# Editing a nanobody against a Fido domain protein

The starting design is a nanobody that lays its three binding loops across a largely helical face of a Fido domain-containing protein from Candidatus Uhrbacteria.

Target: MIRYLDLEFVRLTIIPVIRNIFEQYHEPVPQYEDDIDGLRKLEGCLERVKFQYYSTLVSKAAALFISINLGHYFSNGNKRLALGVLVTFLVENHVHFLNLSSESYQQLITDLFPYYMVLHEQQLTGLDYGYYHLAVAVADSKRAGMLHETLKQRVEAFILATTDAERANSH

Starting design: QVQLQESGGGLVQAGGSLRLSCKASGISSNVFLWTWYRQAPGKERELVALIMLSFFSATVDSVKGRFTISRDNVQNTVYLEMNNLKPEDTAVYYCNAREGFRDPGYWGQGTQVTVSS

Co-folded model of the target and the binder:
Amino acid sequence: MIRYLDLEFVRLTIIPVIRNIFEQYHEPVPQYEDDIDGLRKLEGCLERVKFQYYSTLVSKAAALFISINLGHYFSNGNKRLALGVLVTFLVENHVHFLNLSSESYQQLITDLFPYYMVLHEQQLTGLDYGYYHLAVAVADSKRAGMLHETLKQRVEAFILATTDAERANSH
Amino acid sequence: QVQLQESGGGLVQAGGSLRLSCKASGISSNVFLWTWYRQAPGKERELVALIMLSFFSATVDSVKGRFTISRDNVQNTVYLEMNNLKPEDTAVYYCNAREGFRDPGYWGQGTQVTVSS
Repeated sequence: MIRYLDLEFVRLTIIPVIRNIFEQYHEPVPQYEDDIDGLRKLEGCLERVKFQYYSTLVSKAAALFISINLGHYFSNGNKRLALGVLVTFLVENHVHFLNLSSESYQQLITDLFPYYMVLHEQQLTGLDYGYYHLAVAVADSKRAGMLHETLKQRVEAFILATTDAERANSH
Repeated sequence: QVQLQESGGGLVQAGGSLRLSCKASGISSNVFLWTWYRQAPGKERELVALIMLSFFSATVDSVKGRFTISRDNVQNTVYLEMNNLKPEDTAVYYCNAREGFRDPGYWGQGTQVTVSS
């Protein structure tokens, strides 16, 4: 049985962590709790993935990530919120992340998102590197002209290649 | 069963630094959330810092800028780097580990930090 995230859970667990990250980096802190329309959109997304239209755990995870990342729910902080929701959803459903190298992640990003050029070689390694660049690549997909269904398939492939979600999904 | 062992506590002068460690043993390859708490005598246990997977962490306002939490996924170890320590930081520090927010957590036995004025 899939363990879903609801708005109350996200507000109490994920959002505070993201706000603290922005504070640590002295970036403008997202005003999530003051944006009633943004919170309604987020809740709608969290509820939509419960429907049978999204038939698998990975399909639901990709839908959450893409919708939050691209949906402009908030004035800022959408990429980090999308990452936080994605990772938390997978972990709450007992999905494990594989221990891949930064090079493996880079190759995977290049293969799945060929329009995306990794221009920033920050000190991120491994999982941090891979999921950061996934978020930026997805955010760039509309400018690059990638169709939504293709994007969804590419995000699903990323999740399957970087986790054991296939085993958790097949039960 | 995950078992947690804190280390690195001790006596330090105000303005000094300590690095706490919390190492998990007993097989936990997928601990999602690590949290440091502290408890001063006669007070309730309070949150100090947390770290999710390696790209999400937070510290409470009272220690912001002074404490840093970090994680070593290979060694299943989390660290709390404490700088510019104050007498009010004196407490037993506990780590907590969860495999998910809604999963049962595991607690260490704690390590004493004493900051003299």

All structures and binding changes here are computed, not measured. Numbering is sequential along each chain, not an antibody scheme. Positions refer to the binder, and residues such as H96 are the target's unless marked otherwise.

CDR1 lies against T88, V91 and H96. CDR2 covers a nonpolar patch including V17, I21 and L83, while CDR3 reaches F9 and forms salt bridges with R3 and E92.

## Variant 1

Serine 29 of the binder's CDR1 has no steady contact. Would S to F at position 29 likely compromise the binder's hold?

Result: Unlikely; the predicted hold tightens, and the edit is kept. The ring rests on H96, probably adding useful contact surface.

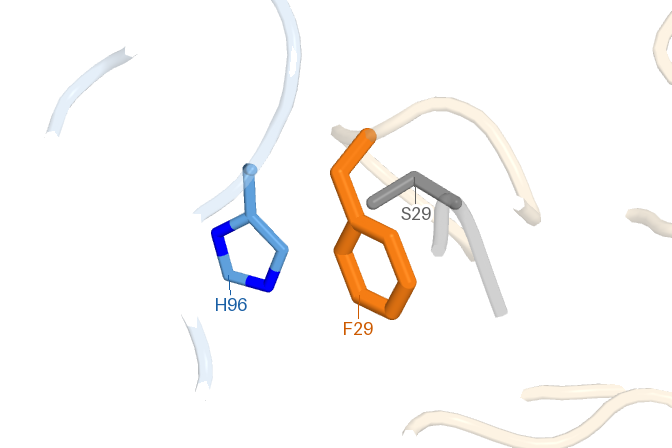
S to F at position 29 beside H96, with the old side chain gray, the new one orange and target residues blue. The close-ups each come from a single predicted structure, whose polar contacts are dashed; only those that persist from model to model count as bonds in the text.

## Variant 2

In CDR2, position 52 grazes V17 and T88; 53 touches L83, L127 and D128; 56 touches V17, I18, I21 and G84; and 58 meets V17 and N20. Should M to L at position 52, L to F at 53, F to M at 56 and A to S at 58 be avoided?

Result: No, together they boost predicted binding and are kept. The pose shifts: position 52 loses contact, 53 meets V87, L127 and Y131, 56 meets I21, R80 and L83, and 58 hydrogen-bonds with N20 and Q24. The loop may fit better, though no single edit can be credited.

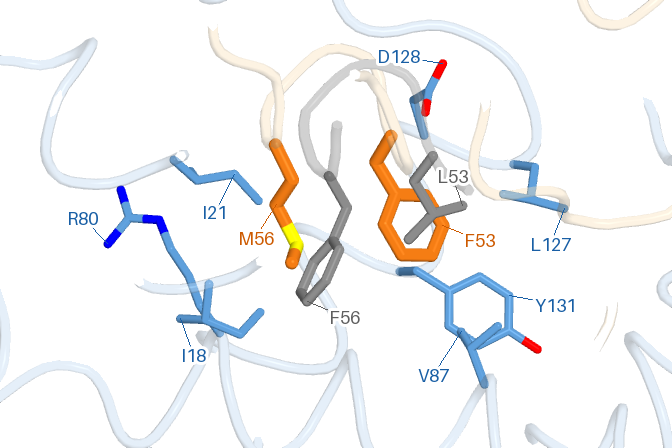
F to M at position 56 and L to F at 53, near I21, R80 and Y131.

## Variant 3

Position 50 touches V17, N20 and I21, 53 and 56 sit as just described, and 102 pairs with E92. What's the likely effect of L to G at position 50, F to Y at 53, M to V at 56 and R to K at 102?

Result: A large predicted loss in binding, with no reliable pose. Smaller side chains at 50 and 56 may leave I21 poorly covered.

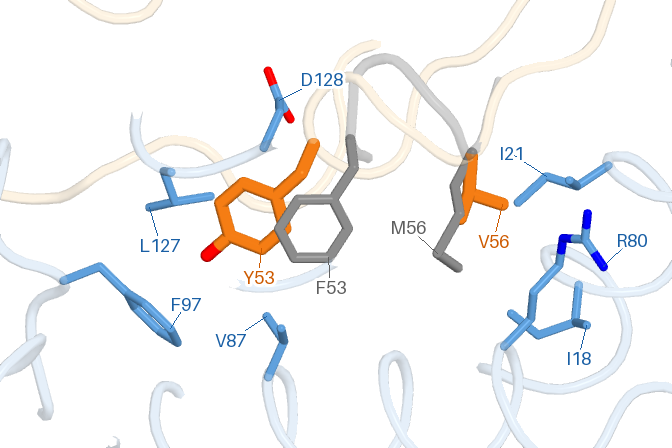
F to Y at position 53 and M to V at 56, overlaid on the earlier pose near I21 and L127.

## Variant 4

Binder N30 touches H96 and hydrogen-bonds to the backbone of V95 and F97. Would N to F at position 30 likely compromise the hold?

Result: Yes, the modelled hold weakens. The ring reaches L127 but gives up F97 entirely, perhaps a poor exchange.

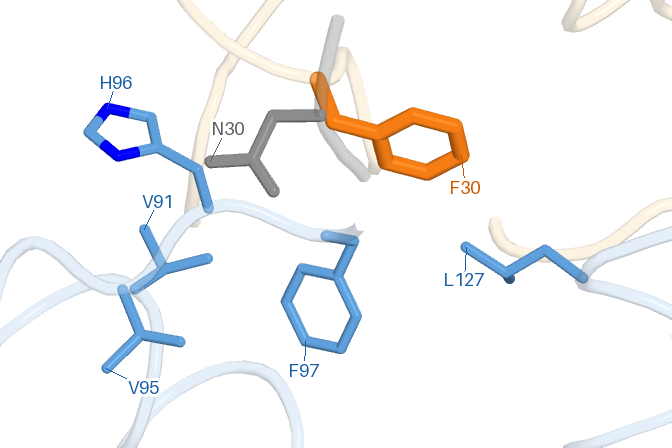
N to F at position 30, near V95, F97 and L127.

## Variant 5

Binder N30 still has those hydrogen bonds, and binder E99 in CDR3 lies against V91. Should N to R at position 30 with E to L at 99 be avoided?

Result: No, predicted binding improves, and both join the best design so far. Arginine lies along F97 and L127, leucine only brushes V91, and binder F32 gains V87 and T88. Either arginine's reach or the removal of a charge beside nonpolar V91 could help.

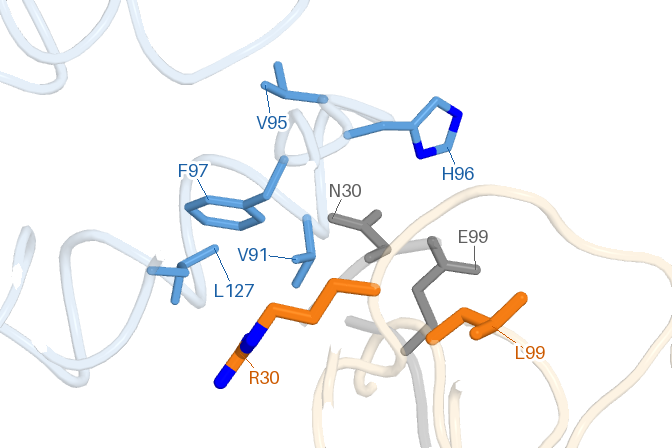
N to R at position 30 and E to L at 99, near V91, F97 and L127.

## Variant 6

Position 32 touches V87, T88 and V91; 33 touches V17; 55 nestles among L83, L124, D128 and Y132; and 99 brushes V91. What's the likely effect of F to W at position 32, L to D at 33, F to K at 55 and L to P at 99?

Result: Computed binding falls sharply, and placement becomes uncertain. Two new charges on largely nonpolar surfaces are plausible causes.

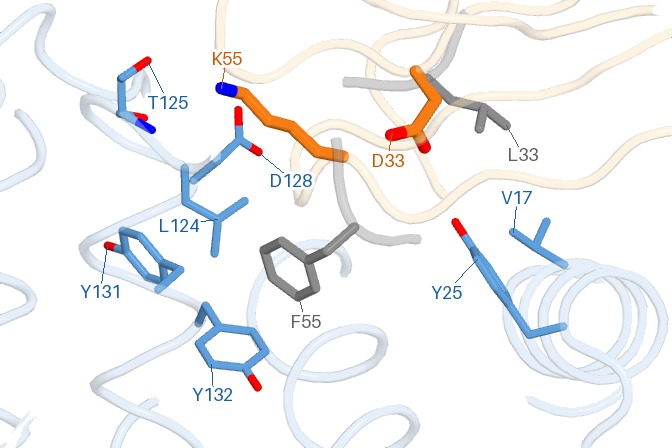
F to K at position 55 and L to D at 33, overlaid on the earlier pose near V17 and Y132.

## Variant 7

Positions 55 and 56 share L83, 58 touches N20 and I21, and 103 grazes H94. Would F to Y at position 55, M to D at 56, S to A at 58 and D to I at 103 likely compromise the hold?

Result: Yes, severely, in a prediction that finds no dependable pose. Burying aspartate against I21 and L83 may be especially costly.

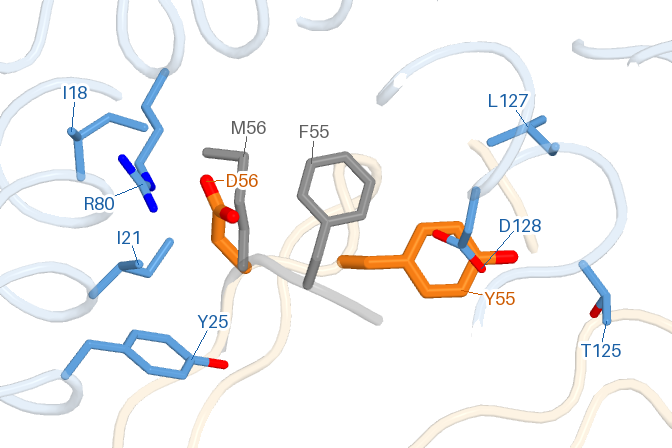
F to Y at position 55 and M to D at 56, overlaid on the earlier pose near I21 and D128.

## Variant 8

Binder D103, in CDR3, only skims H94. Should D to L at position 103 be avoided?

Result: Yes, predicted binding drops. Leucine finds no steady partner, and the contacts do not explain the loss.

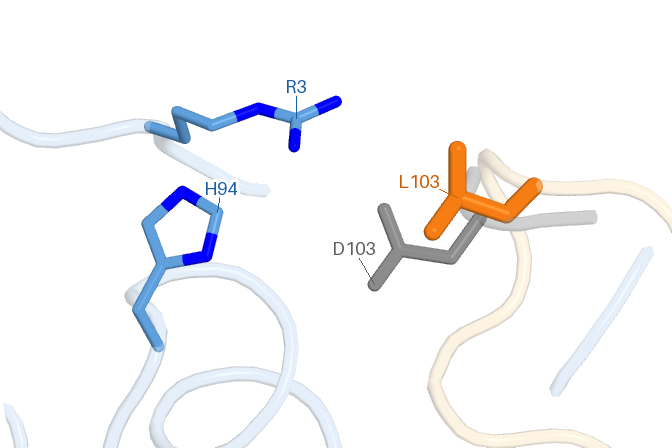
D to L at position 103, near R3 and H94.

## Variant 9

Binder F55 sits among L83, L124, D128 and Y132. What's the likely effect of F to R at position 55?

Result: A large loss in predicted binding, leaving no convincing pose. Although arginine could pair with D128, this pocket appears to need a nonpolar ring.

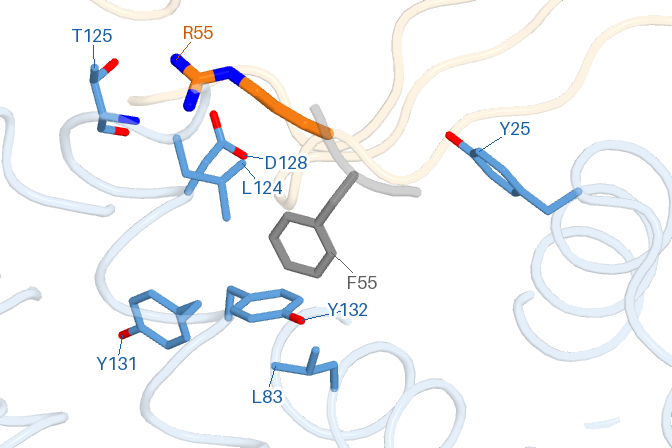
F to R at position 55, overlaid on the earlier pose near L83, D128 and Y132.

## Variant 10

Position 33 touches V17, and 50 touches N20 and I21; 57 skims I21, Q24 and Y25, and 100 skims V91 and E92. Would L to Y at position 33, L to P at 50, S to D at 57 and G to N at 100 likely compromise the hold?

Result: Yes, the expected hold is far weaker, with no settled pose. Proline may distort the strand leading into CDR2, though its effect is not isolated.

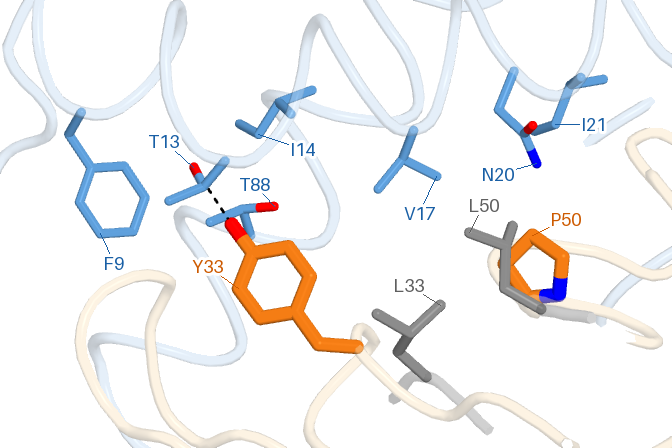
L to Y at position 33 and L to P at 50, near V17, N20 and I21.

## Variant 11

Binder F32 covers V87, T88 and V91, while position 57 brushes I21, Q24 and Y25. Should F to Y at position 32 with S to R at 57 be avoided?

Result: Yes, modelled binding drops. Tyrosine keeps the contacts and hydrogen-bonds to T88, arginine stays peripheral, and binder N73 loses its hydrogen bond to D128. The new bond may not repay the cost of burying a hydroxyl.

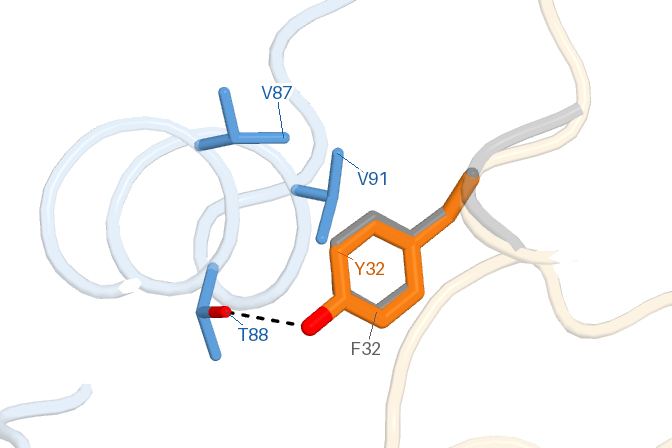
F to Y at position 32, near V87, T88 and V91.

## Variant 12

Position 29 touches H96, 30 touches F97 and L127, and the backbone at 59 hydrogen-bonds to Q24. Binder R102 pairs with E92 and hydrogen-bonds to Y4's backbone. What's the likely effect of F to A at position 29, R to H at 30, T to W at 59 and R to H at 102?

Result: A steep predicted loss. Positions 29 and 30 keep their partners, and tryptophan leans on Q24. Histidine at 102 hydrogen-bonds to E92 but loses the salt bridge and the Y4 bond, which probably contributes.

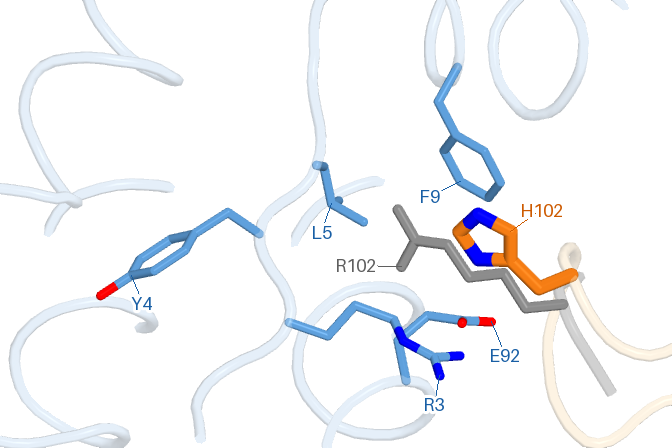
R to H at position 102, near Y4, F9 and E92.

## Variant 13

Binder R30 touches F97 and L127, and binder F101 sits among F9, T13, I14 and T88. Would R to H at position 30 with F to Y at 101 likely compromise the hold?

Result: Yes, the computed hold weakens greatly. Position 30 keeps its partners and adds a backbone hydrogen bond with F97, while tyrosine loses I14. The hydroxyl may suit this pocket poorly, but losing arginine could also matter.

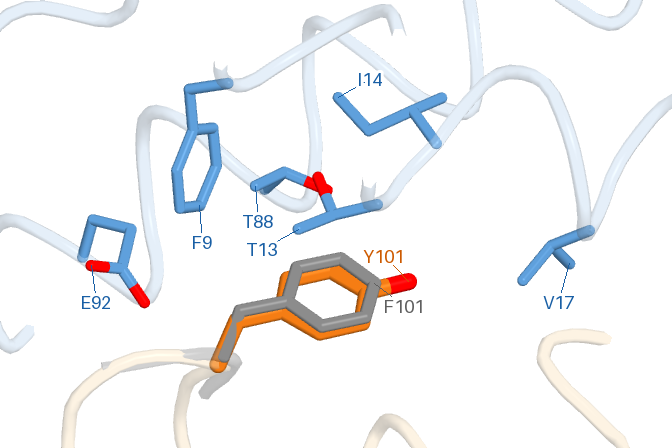
F to Y at position 101, near F9, T13 and I14.

## Variant 14

Rings at positions 53, 55 and 101 meet the patches around Y131, Y132 and F9 respectively, and 59 hydrogen-bonds to Q24. Should F to G at position 53, F to Y at 55, T to I at 59 and F to E at 101 be avoided?

Result: Yes, predicted binding plunges, and no trustworthy pose emerges. Removing two rings probably strips away much of the nonpolar interface.

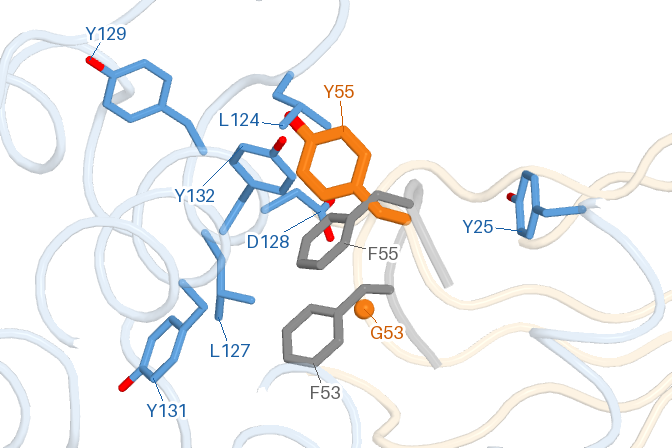
F to Y at position 55 and F to G at 53, overlaid on the earlier pose near Y131 and Y132.

## Variant 15

Binder F53 touches V87, L127 and Y131, and binder M56 touches I21, R80 and L83. What's the likely effect of F to L at position 53 with M to L at 56?

Result: A large modelled loss. Position 53 retains only L127, and 56 only I21. Nonpolar character alone seems insufficient without the reach and shape to span these patches.

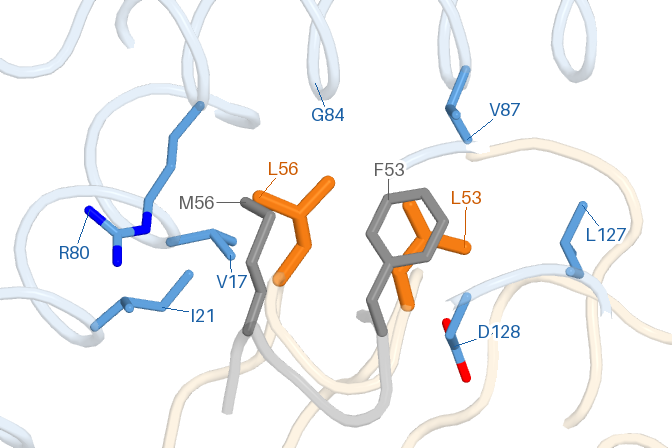
M to L at position 56 and F to L at 53, near I21, R80 and L127.

## Variant 16

Position 29 rests on H96, 55 fills the pocket by Y132, 57 grazes Q24, and 59 hydrogen-bonds to it. Would F to L at position 29, F to A at 55, S to G at 57 and T to L at 59 likely compromise the hold?

Result: Yes, the predicted hold is much weaker and the pose unresolved. Alanine probably leaves the pocket empty, though the other edits may contribute.

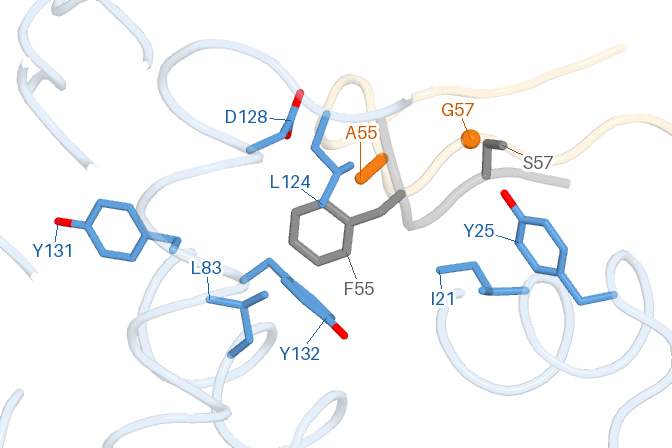
F to A at position 55 and S to G at 57, overlaid on the earlier pose near Y25 and Y132.

## Variant 17

Position 30 touches F97 and L127, 52 touches V87, 58 meets N20 and I21, and 103 skims H94. Should R to E at position 30, L to M at 52, S to T at 58 and D to G at 103 be avoided?

Result: Yes, expected binding drops steeply. Position 58 gains hydrogen bonds with N20 and Q24, but glutamate only grazes F97, methionine moves to V17, and glycine has no steady contact. The lost packing may outweigh the new bonds.

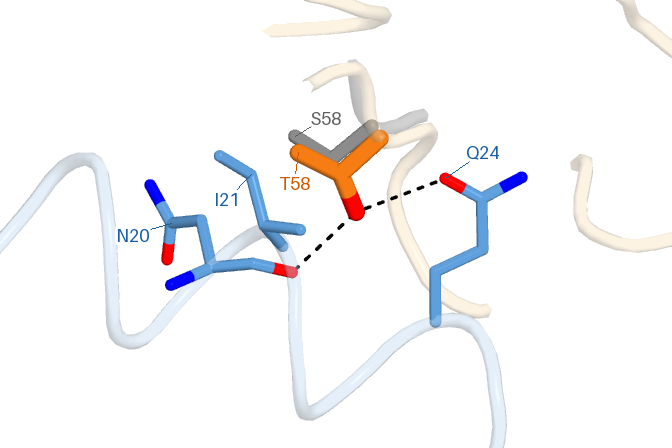
S to T at position 58, near N20, I21 and Q24.

## Variant 18

Position 29 meets H96, 55 occupies the Y132 pocket, 58 touches N20 and I21, and 59 hydrogen-bonds to Q24. What's the likely effect of F to S at position 29, F to I at 55, S to T at 58 and T to L at 59?

Result: A large computed loss, without a credible pose. Branched isoleucine may substitute poorly for a flat ring, although four edits share the outcome.

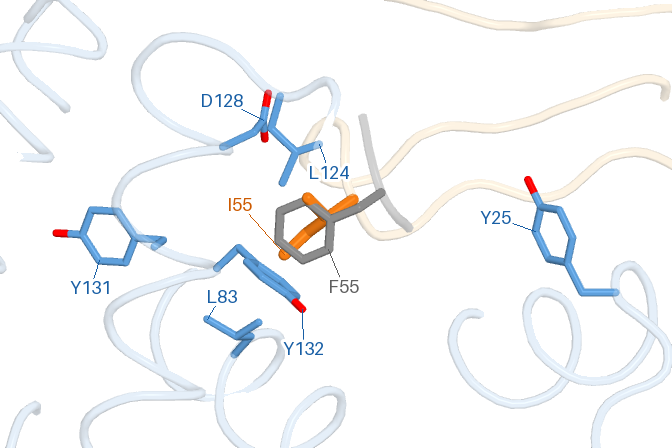
F to I at position 55, overlaid on the earlier pose near L83, L124 and Y132.

## What does this target want from a binder?

The best design overall is variant 5, which also carries the edits of variants 1 and 2. It has a confidently modelled interface and is predicted to bind far better than the start.

Final design: QVQLQESGGGLVQAGGSLRLSCKASGISFRVFLWTWYRQAPGKERELVALILFSFMSSTVDSVKGRFTISRDNVQNTVYLEMNNLKPEDTAVYYCNARLGFRDPGYWGQGTQVTVSS

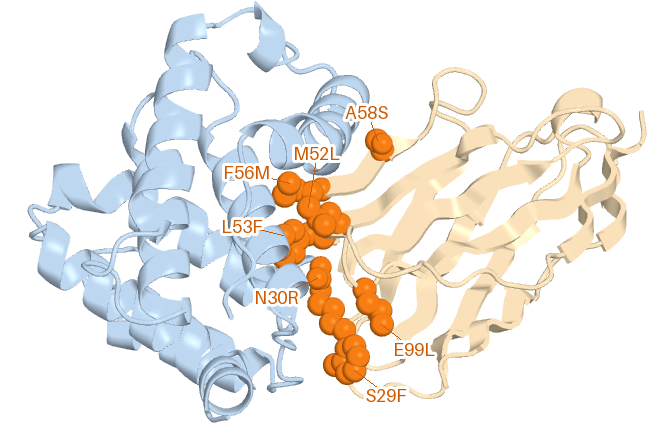
The final complex, with the target pale blue, the binder pale orange and changed side chains as orange spheres.

The predictions favor broad nonpolar coverage of the helices. Phenylalanine suits position 55 against L83, L124 and Y132, and position 29 against H96, both backed by single edits. Combined edits also point to phenylalanine at 32, 53 and 101, flexible methionine at 56, and arginine at 30 spanning F97 and L127. Polar anchors complete the modelled interface: arginine at 102 pairs with E92, and binder S54 and N73 hydrogen-bond to D128.

The predictions disfavor arginine at 55 and leucine at 103. Less certainly, they argue against placing charges on the nonpolar patches, shrinking the side chains that cover them, or adding hydroxyls to the contacting rings. Extra hydrogen bonds do not by themselves ensure better predicted binding.